# Binding a Greasy Groove with a Charged Rim: A Minibinder on a DUF4364 Protein

## The chemical problem

The target is a DUF4364 domain-containing protein from Clostridia. The site poses two problems at once. Its middle is greasy, with Phe26, Ile61, Val63, Val64, Leu73 and Ile108 wanting nonpolar partners. Around them lie charged residues: Arg59, Arg77, Lys79 and Arg109 are positive, Asp136 negative. A binder must cover the first group without leaving the second unanswered.

The binder is an 84-residue minibinder. Its strands and loops face most of the site, and helix 2 reaches the edge. Each variant below carries one or more mutations and is compared with the parent sequence, meaning the best design so far. All structures and all effects on binding described here are computed by a structure prediction model; none has been measured in a laboratory.

Target sequence: MQRHGFIKEQPDIKHLILFCLSLLPFAVKESDLLEVVFIDDGFGYFEYSAAFQDLVKARHIAVVDAGPEKEYLITPRGKELLDMLERDLRQSVRDRAEAAAIGLVRKIRRNSTITTTHVENPDQTYTVTLRISEPDGQTVAAVDMTVFTQRQCSLLEDKFRRNAELIYKKMIEFLLSEPEDGGDSTNANA

Starting design, the first parent sequence: MGKIGKIEGYLYIQVYDSYGIRHIFLFEGENPTLEDLEEFAEHPKEYLSEEDFDTLEDAFENVLKKEDKNSEVYKIVKKILENR

The predicted pose of the binder on its target:
Amino acid sequence: MQRHGFIKEQPDIKHLILFCLSLLPFAVKESDLLEVVFIDDGFGYFEYSAAFQDLVKARHIAVVDAGPEKEYLITPRGKELLDMLERDLRQSVRDRAEAAAIGLVRKIRRNSTITTTHVENPDQTYTVTLRISEPDGQTVAAVDMTVFTQRQCSLLEDKFRRNAELIYKKMIEFLLSEPEDGGDSTNANA
Amino acid sequence: MGKIGKIEGYLYIQVYDSYGIRHIFLFEGENPTLEDLEEFAEHPKEYLSEEDFDTLEDAFENVLKKEDKNSEVYKIVKKILENR
């Protein structure tokens, strides 16, 4: 199977990595960076890893300890290198990287507005809190639910985080809907 | 919380946007002094491009809304925005 990408050589891979980082407004985990960088089929992980490590060693990329996982951002030295690169990336590659970066930023911002927590109660049940907030922290919706096992906590938290907007939309649709499922015969039914 | 610090040969400003996401702006400087911070804040255009301001706008505004007015990060960000 042959590769069909435009980015194949180490200097071009380094250019793409720096370009992608330059599009991101905050430091990111490497796993997040990979989602944006692998928009071209011309190179694989080993070629990427070599280029990335070179950029970190040369201090074009800085490493920040942000908790359980390292985060990365482009440095002023990296931005200078990006500005001095002779050859622009192909427009199609730039467009795809930009779209991927926009998608990633939206994903990270969305995840930051969704809070799931639980606490164990004195009676050994759990209270799970599922919350959607606006960027300024104002609650849009919140639900507290009592469940009986930690496994139930994890399931609710996982499902809510994955489906928060749909859950909220369906809940609002149901709460605002007219009763149409057959319990009231005061009006003509279809 | 926002802060000013050093990382591997760079002075940095760390701020949080309205989503609570951390933004770090790096600029060269190994031993930041109060004079370096004042110079930065008095002449932010020499250090921050329009694109940097666009990227950091939400985070800078969030500092003014939520950070302690006596904190160093608040004072620096306020000065940066005033000299924008």

## The Tyr19 loop, strand 2 and helix 2

Problem: Could Y19F with F27Y weaken the interaction with the target? Residue 19 is in a loop, residue 27 in strand 3.

Solution: Yes, the prediction is that it weakens it, so the parent sequence stays. In the parent, Tyr19 lies against the target's Arg109, Thr113 and Pro135, and its backbone hydrogen-bonds to Ser112. Phe27 has no lasting contact with the target. The variant's predicted placement is too uncertain to read new contacts from. Phe19 lacks tyrosine's hydroxyl, which may matter, but the two mutations cannot be separated.

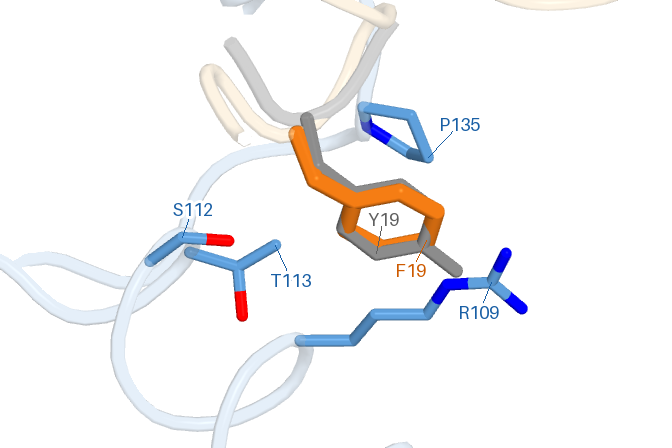
Close-up of Y19F, with the old side chain in gray, the new one in orange and the target's Arg109, Ser112, Thr113 and Pro135 in blue. Dashes in these pictures mark polar contacts in a single prediction; only those that persist from model to model count as bonds in the text.

Problem: Does the variant Y10F, I24Y, D52E strengthen the binding of the binder to the target? The positions are in strand 2, strand 3 and helix 2.

Solution: Yes, predicted binding is far stronger, and this variant becomes the parent sequence. Phe10 keeps Tyr10's contacts with the target's Thr75 and Pro76 and adds Arg59. Tyr24 keeps Val64 and Leu73 and adds Ala27. Glu52 preserves the salt bridge that Asp52 made with Lys79. Nearby, the binder's Glu28 leaves the like-charged Glu80 and settles against Arg77, while Glu8 loses its backbone hydrogen bond to Arg59. The wider aromatic contact probably helps, though no single mutation can take the credit.

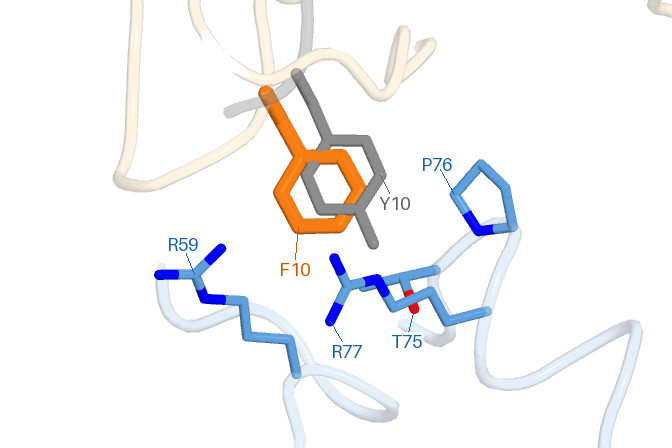
Close-up of Y10F beside the target's Arg59, Thr75, Pro76 and Arg77.

Problem: Verdict on Y19L with E52K? One mutation is in the loop, the other in helix 2.

Solution: Detrimental, by a large predicted margin; the parent sequence stays. Tyr19 had its contacts with Arg109, Thr113 and Pro135 plus the backbone bond to Ser112, and Glu52 had its salt bridge with Lys79. The model finds no reliable placement for the variant. A likely contributor is charge: Lys52 would set a positive group near the target's positive Lys79.

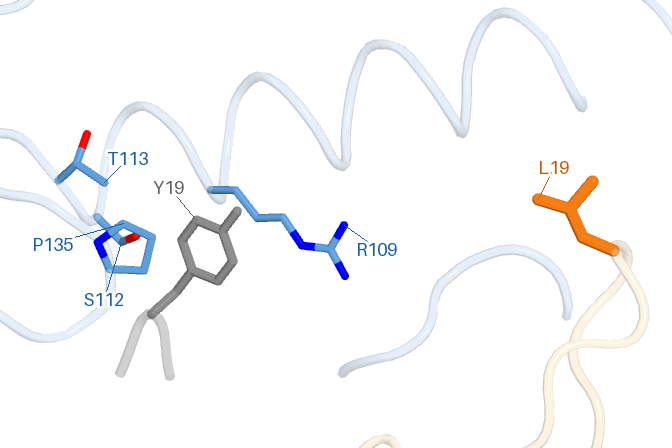
Close-up of Y19L, with the variant laid onto the earlier design's pose, near the target's Arg109, Ser112, Thr113 and Pro135.

## Strand 3 across the greasy groove

Problem: Does F10L with I21Y give this binder better affinity for the target than the parent sequence has? Residue 10 is in strand 2, residue 21 in strand 3.

Solution: No, the predicted affinity is far poorer, and the parent sequence stays. Phe10 was covering Arg59, Thr75 and Pro76, while Ile21 sat among the target's Phe26, Ile108, Arg109 and Ser112. The variant has no dependable predicted pose. Tyrosine is bulkier than isoleucine and may not fit at 21, but losing the aromatic ring at 10 could also be to blame.

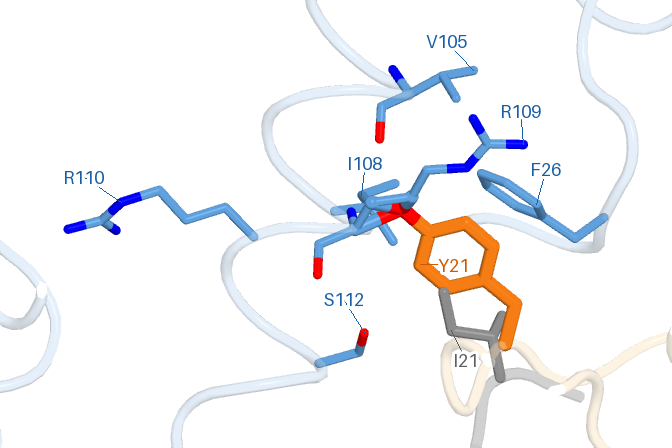
Close-up of I21Y, with the target's Phe26, Val105, Ile108, Arg109, Arg110 and Ser112.

Problem: Identify the impact of I7F with I21E on the binding strength of this binder. The positions are in strands 1 and 3.

Solution: Predicted binding strength decreases sharply, so the parent sequence stays. Ile7 only grazes the target's Ala62, Val63 and Val64, whereas Ile21 is in fuller contact with Phe26, Ile108, Arg109 and Ser112. The variant's pose is unresolved. Glu21 would bring a negative charge up to the nonpolar Phe26 and Ile108, a plausible penalty, though I7F may contribute.

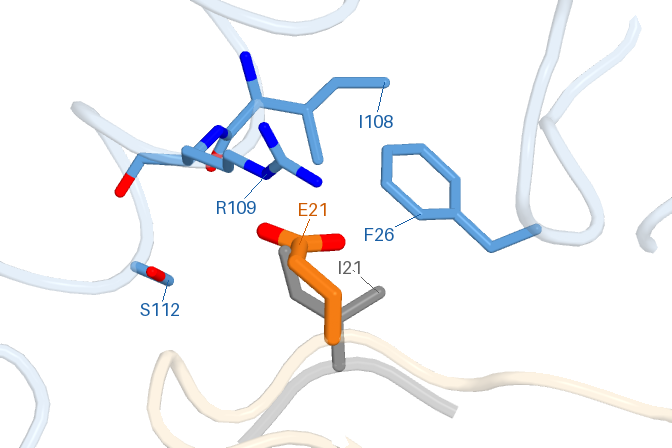
Close-up of I21E, with the variant laid onto the earlier design's pose, near the target's Phe26, Ile108, Arg109 and Ser112.

Problem: I wonder if you could help me understand the effect of S18N, R22I and Y24W together on how well the binder recognises the target. Residue 18 is in the loop; the other two are in strand 3.

Solution: Predicted recognition suffers badly, and the parent sequence stays. The whole binder shifts on the target. Asn18 makes only light contact with Pro135 and Asp136, where Ser18 rested on Pro135. Ile22 gives up Arg22's salt bridge with Glu71 and its contact with Ala66, grazing Phe26 and Ala27 instead. Trp24 keeps Val64 but loses Ala27 and Leu73. The salt bridge between the binder's Glu52 and Lys79 goes too. Trp24's larger side chain may be a poor fit, but the shift blurs any single cause.

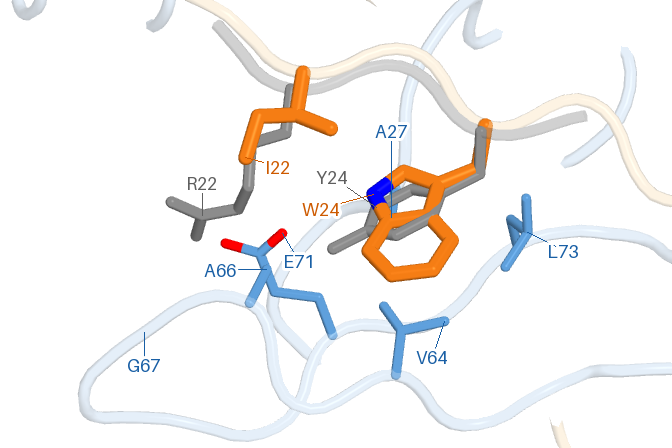
Close-up of Y24W and R22I, with the target's Ala27, Val64, Ala66, Gly67, Glu71 and Leu73.

Problem: Could L26Y with T55M weaken the interaction with the target? Residue 26 is in strand 3, residue 55 in helix 2.

Solution: Yes, it is predicted to weaken it greatly, so the parent sequence stays. Leu26 had been resting on the target's Leu73 and Thr75, and Thr55 on Pro25. No trustworthy pose emerges for the variant, so the new contacts are unknown. Both replacements are larger than the originals, and crowding is one possible reason.

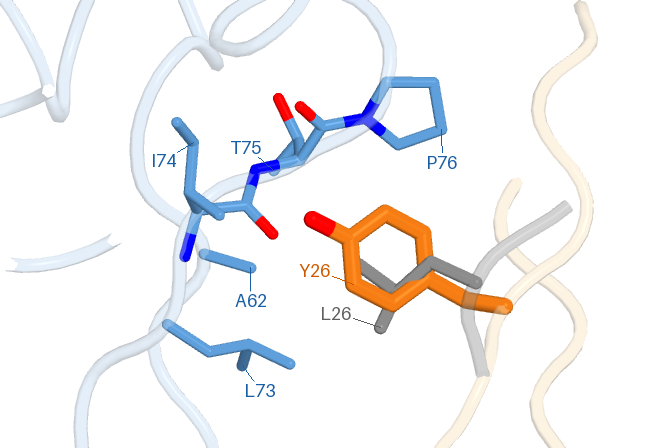
Close-up of L26Y, with the variant laid onto the earlier design's pose, near the target's Ala62, Leu73, Ile74, Thr75 and Pro76.

## The charged rim and the loops

Problem: Does Y19F with E28K strengthen the binding of the binder to the target? Both positions are in loops.

Solution: No, predicted binding gets much weaker; the parent sequence stays. This time the pose is readable. Phe19 still lies on Arg109, Thr113 and Pro135, but the backbone bond to Ser112 is gone. Lys28 loses the salt bridge Glu28 made with Arg77 and merely brushes Pro76 and Glu80. Glu8 regains its backbone bond to Arg59, evidently without rescuing the variant. Putting a positive side chain near the target's positive Arg77 is a likely part of the cost.

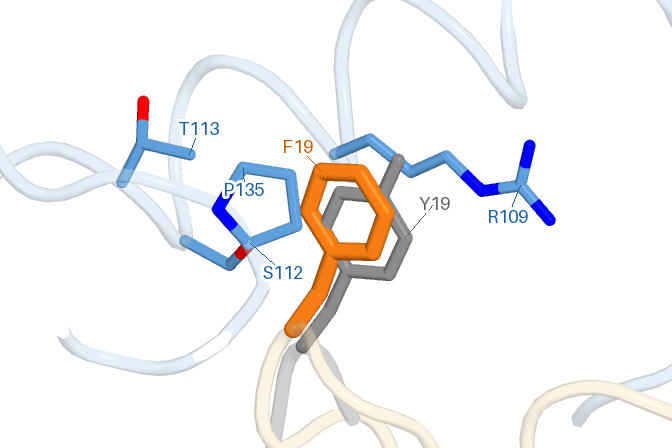
Close-up of Y19F, with the target's Arg109, Ser112, Thr113 and Pro135.

Problem: Verdict on R22P with T55S? The positions are in strand 3 and helix 2.

Solution: Beneficial, according to the model, and this variant becomes the parent sequence. The contacts do not explain why. Pro22 gives up Arg22's salt bridge with the target's Glu71 and its contact with Ala66, leaving a light touch on Phe26. Ser55 touches Pro25 more lightly than Thr55 did. The benefit may come from something other than direct contact, and the pair cannot be split.

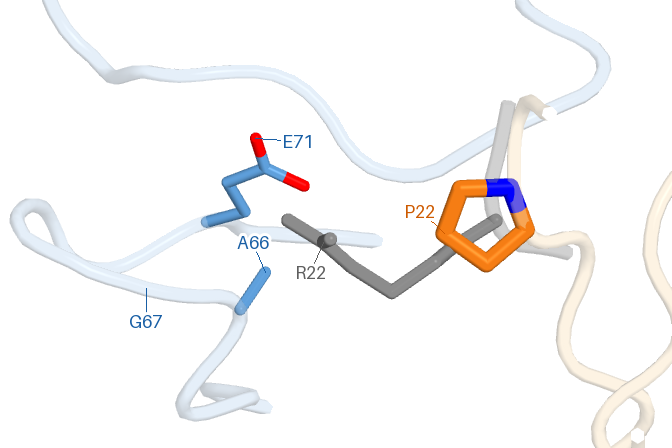
Close-up of R22P, with the target's Ala66, Gly67 and Glu71.

Problem: Does the variant I21L, E28R, E52D give this binder better affinity for the target than the parent sequence has? The positions are in strand 3, a loop and helix 2.

Solution: No, poorer affinity is predicted, and the parent sequence stays. Leu21 keeps all of Ile21's neighbours: Phe26, Ile108, Arg109 and Ser112. Arg28 trades Glu28's salt bridge with Arg77 for one with Glu80. Asp52 only grazes Lys79, although an aspartate there did form the salt bridge in the starting design. Ile7 gains Val64, and Glu8's side chain gains a hydrogen bond to the backbone of Val63. The weakened pairing with Lys79 is one plausible cause.

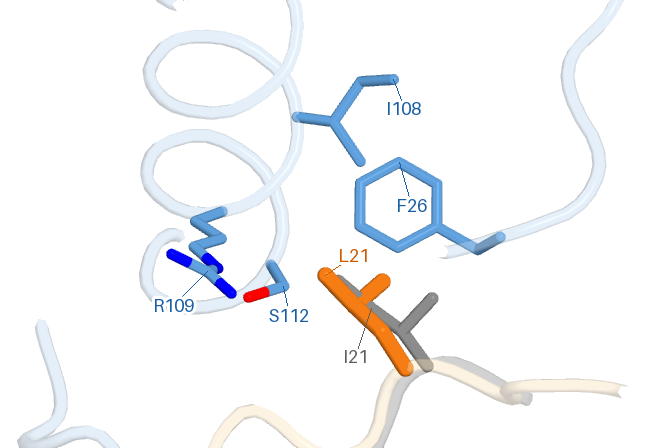
Close-up of I21L, with the target's Phe26, Ile108, Arg109 and Ser112.

## Away from the contact face, and along its edges

Problem: Identify the impact of Y12A, F25V and E72P together on the binding strength of this binder. The positions are in strand 2, strand 3 and helix 3.

Solution: Predicted binding strength increases, and this variant becomes the parent sequence. None of the three residues has a lasting target contact before or after, so any influence is presumably indirect. What changes is Glu8: it now lies against the target's Ala62 and Val63, and its side chain hydrogen-bonds to the backbone of Val63. The contacts do not show how the mutations bring this about.

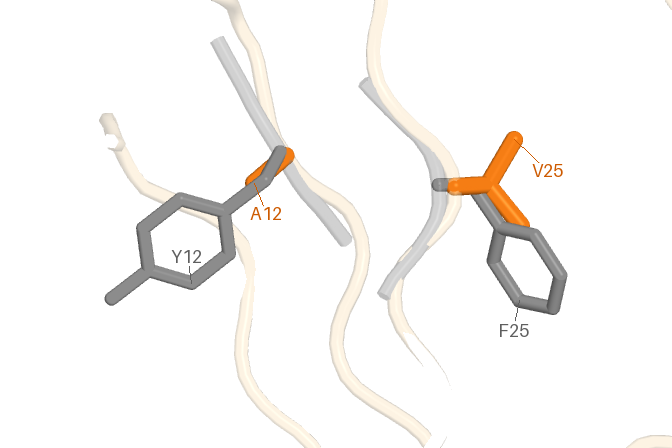
Close-up of Y12A and F25V, where no target residue is close enough to be drawn.

Problem: I wonder if you could help me understand the effect of Y24W, E28F and K66H together on how well the binder recognises the target. They are in strand 3, a loop and helix 2.

Solution: Recognition suffers in the prediction, so the parent sequence stays. Trp24 holds Val64 and reaches Ala27 but gives up Leu73. Phe28 rests on Pro76 and loses Glu28's salt bridge with Arg77. His66 only grazes Asp136, where Lys66 made a salt bridge. Glu8 also loses Val63, and Phe10 loses Arg77. Phenylalanine has no charge to offer Arg77, which probably accounts for part of the loss.

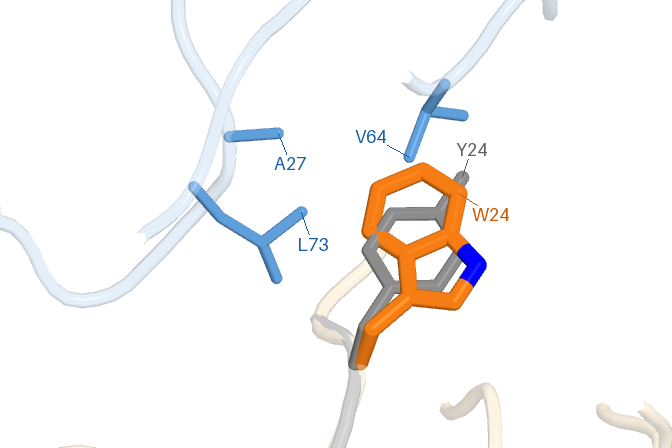
Close-up of Y24W, with the target's Ala27, Val64 and Leu73.

Problem: Could the variant E8Q, S18A, F27V weaken the interaction with the target? Two positions are in loops, the third in strand 3.

Solution: Unlikely; the predicted interaction stays similar, and the parent sequence is kept. Gln8 retains every contact of Glu8: the backbone bond to Arg59, the side-chain bond to the backbone of Val63, and the touch on Ala62 and Val63. Ala18 loses the backbone-to-backbone bond with Asp136, and Val27 loses a faint contact with Pro76. The salt bridge from Lys66 to Asp136 disappears, while Glu28 gains Pro76. Glutamine is close to glutamate in size and still polar, which fits the small change.

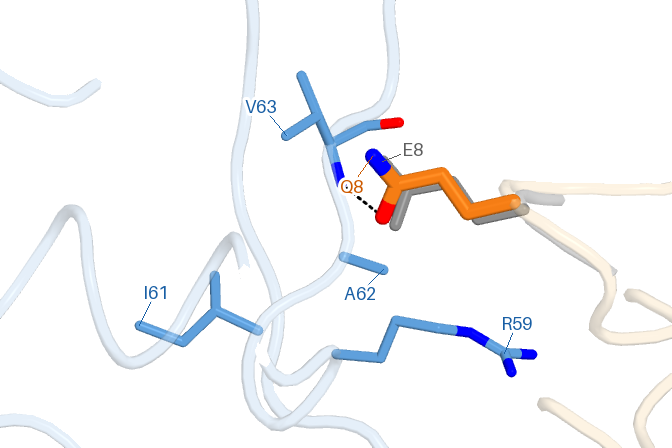
Close-up of E8Q, with the target's Arg59, Ile61, Ala62 and Val63.

Problem: Does I7V with F10W strengthen the binding of the binder to the target? The positions are in strands 1 and 2.

Solution: No, predicted binding stays about the same, and the parent sequence is kept. Val7 touches Val63 and Val64 only lightly, where Ile7 rested on Val64. Trp10 keeps all of Phe10's partners: Arg59, Thr75, Pro76 and Arg77. Ser55 gains Pro25, while Glu8 loses Ala62 and Glu28 loses its packing against Arg77. Both mutations keep the chemical character of the original, one nonpolar and one aromatic, which may be why little changes.

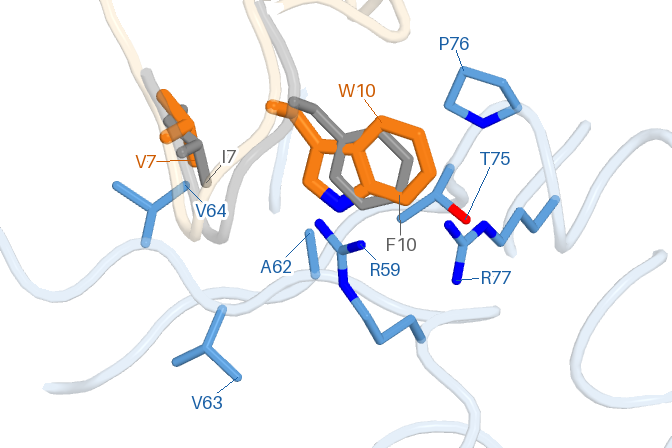
Close-up of F10W and I7V, with the target's Arg59, Ala62, Val63, Val64, Thr75, Pro76 and Arg77.

## The loop ends and the edges of strand 3

Problem: Verdict on E8V with S18P? Both positions are in loops.

Solution: Detrimental in the prediction; the parent sequence stays. Val8 keeps the backbone bond to Arg59 but loses the side chain's bond to the backbone of Val63 and its contacts with Ala62 and Val63. Pro18 loses the backbone bond with Asp136. S18A lost that same bond in a variant predicted to bind about equally, so suspicion falls on E8V: valine's side chain cannot form hydrogen bonds.

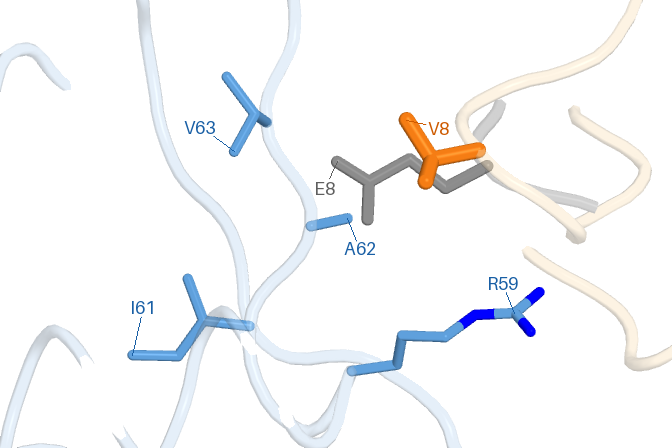
Close-up of E8V, with the target's Arg59, Ile61, Ala62 and Val63.

Problem: Does Y19D with L26Q give this binder better affinity for the target than the parent sequence has? Residue 19 is in the loop, residue 26 in strand 3.

Solution: No, far poorer affinity is predicted, and the parent sequence stays. Tyr19 was lying against Arg109, Thr113 and Pro135, and Leu26 against Leu73, Thr75 and Pro76. The variant's pose cannot be relied on. Gln26 would put a polar group where leucine met the nonpolar Leu73, a likely handicap, but Y19D could be equally responsible.

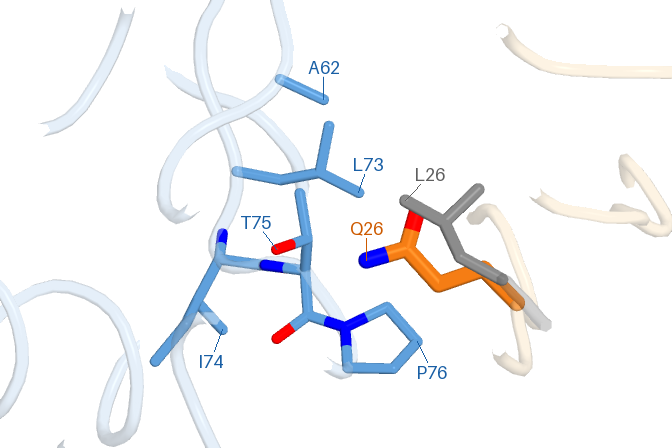
Close-up of L26Q, with the variant laid onto the earlier design's pose, near the target's Ala62, Leu73, Ile74, Thr75 and Pro76.

Problem: Identify the impact of S18E, H23R and E52Y together on the binding strength of this binder. They are in the loop, strand 3 and helix 2.

Solution: Predicted binding strength decreases greatly, so the parent sequence stays. Ser18 had its backbone bond with Asp136. His23 rested on Pro25 and hydrogen-bonded to its backbone through the side chain. Glu52 held Lys79 by contact and salt bridge. None of the replacements can be placed with confidence. Tyr52 has no negative charge for Lys79, and Glu18 would bring one towards Asp136; either could hurt.

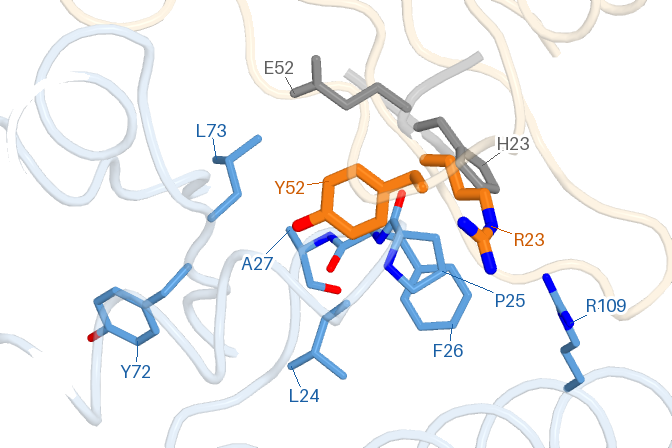
Close-up of E52Y and H23R, with the variant laid onto the earlier design's pose, near the target's Leu24, Pro25, Phe26, Ala27, Tyr72, Leu73 and Arg109.

Problem: I wonder if you could help me understand the effect of I21V, E28M and K66A together on how well the binder recognises the target. They are in strand 3, a loop and helix 2.

Solution: Predicted recognition suffers severely, and the parent sequence stays. Val21 keeps Phe26 and Ile108 but loses Arg109 and Ser112. Met28 rests on Pro76 and gives up Arg77, salt bridge included. Ala66 no longer reaches Asp136. Phe10 also loses Arg59, and Glu52 its packing against Lys79, while Asp17 gains a salt bridge with Arg109. Valine is smaller than isoleucine, which probably explains the reduced reach at 21; the shares of the overall loss remain unknown.

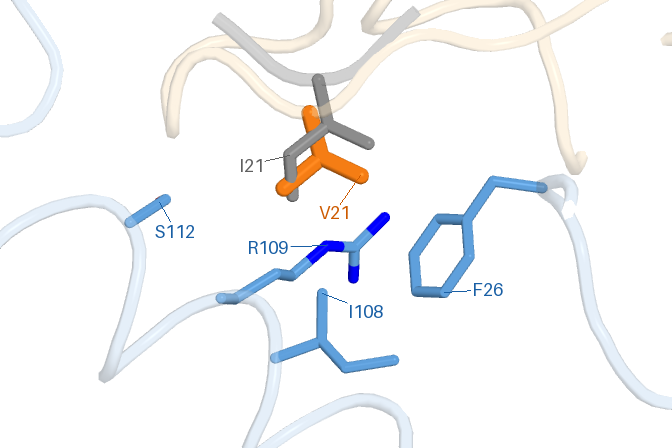
Close-up of I21V, with the target's Phe26, Ile108, Arg109 and Ser112.

## The best design

The best design is the parent sequence that arose with Y12A, F25V and E72P. It also carries Y10F, I24Y, D52E, R22P and T55S, and is predicted to bind far more strongly than the starting design.

Final design: MGKIGKIEGFLAIQVYDSYGIPHYVLFEGENPTLEDLEEFAEHPKEYLSEEEFDSLEDAFENVLKKEDKNSPVYKIVKKILENR

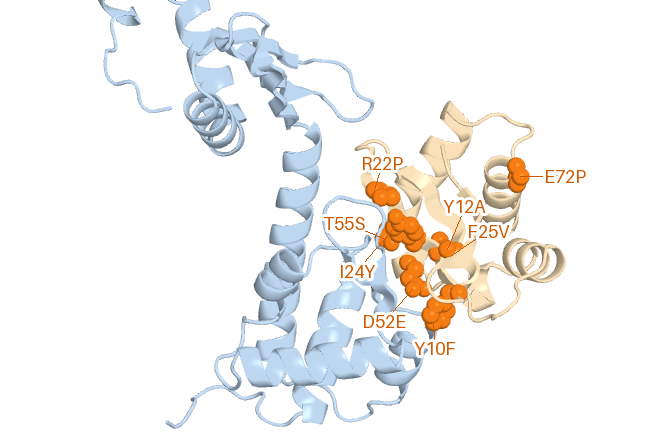
The whole final complex, with the target in pale blue, the binder in pale orange and the side chains that differ from the start as orange spheres.

## What this target wants from a binder

The predictions favor a nonpolar core along strand 3. Ile21 belongs between the target's Phe26 and Ile108: Tyr, Glu, Leu and Val there all appear in weaker variants, always with other mutations. Leu26 suits Leu73, Thr75 and Pro76, and both Tyr and Gln at 26 accompany large predicted losses. At 24, Tyr arrives with a large predicted gain, while Trp appears twice in weaker variants.

Position 10 wants a large aromatic over Arg59, Thr75 and Pro76. Phe and Trp look interchangeable; Leu is doubtful. Position 7 tolerates Ile or Val. Tyr19 is best kept, since Phe, Leu and Asp all coincide with predicted losses. His23 is also worth keeping, though its one replacement was tested in company.

On the rim, the predictions favor negative side chains facing the target's positive ones: Glu28 for Arg77 and Glu52 for Lys79. Avoid Lys at either position. Position 8 wants a side chain that can hydrogen-bond to the backbone of Val63, so Glu or Gln, not Val. Lys66 can pair with Asp136, but that bridge can vanish without a predicted cost. Position 18 accepts Ala, while an acid near Asp136 looks risky.

Finally, contacts are not everything. Pro22 and Ser55 arrive with a predicted gain despite giving up contacts, and so do three mutations that never touch the target. Because most mutations were tested in groups, treat these lessons as leads to test one at a time.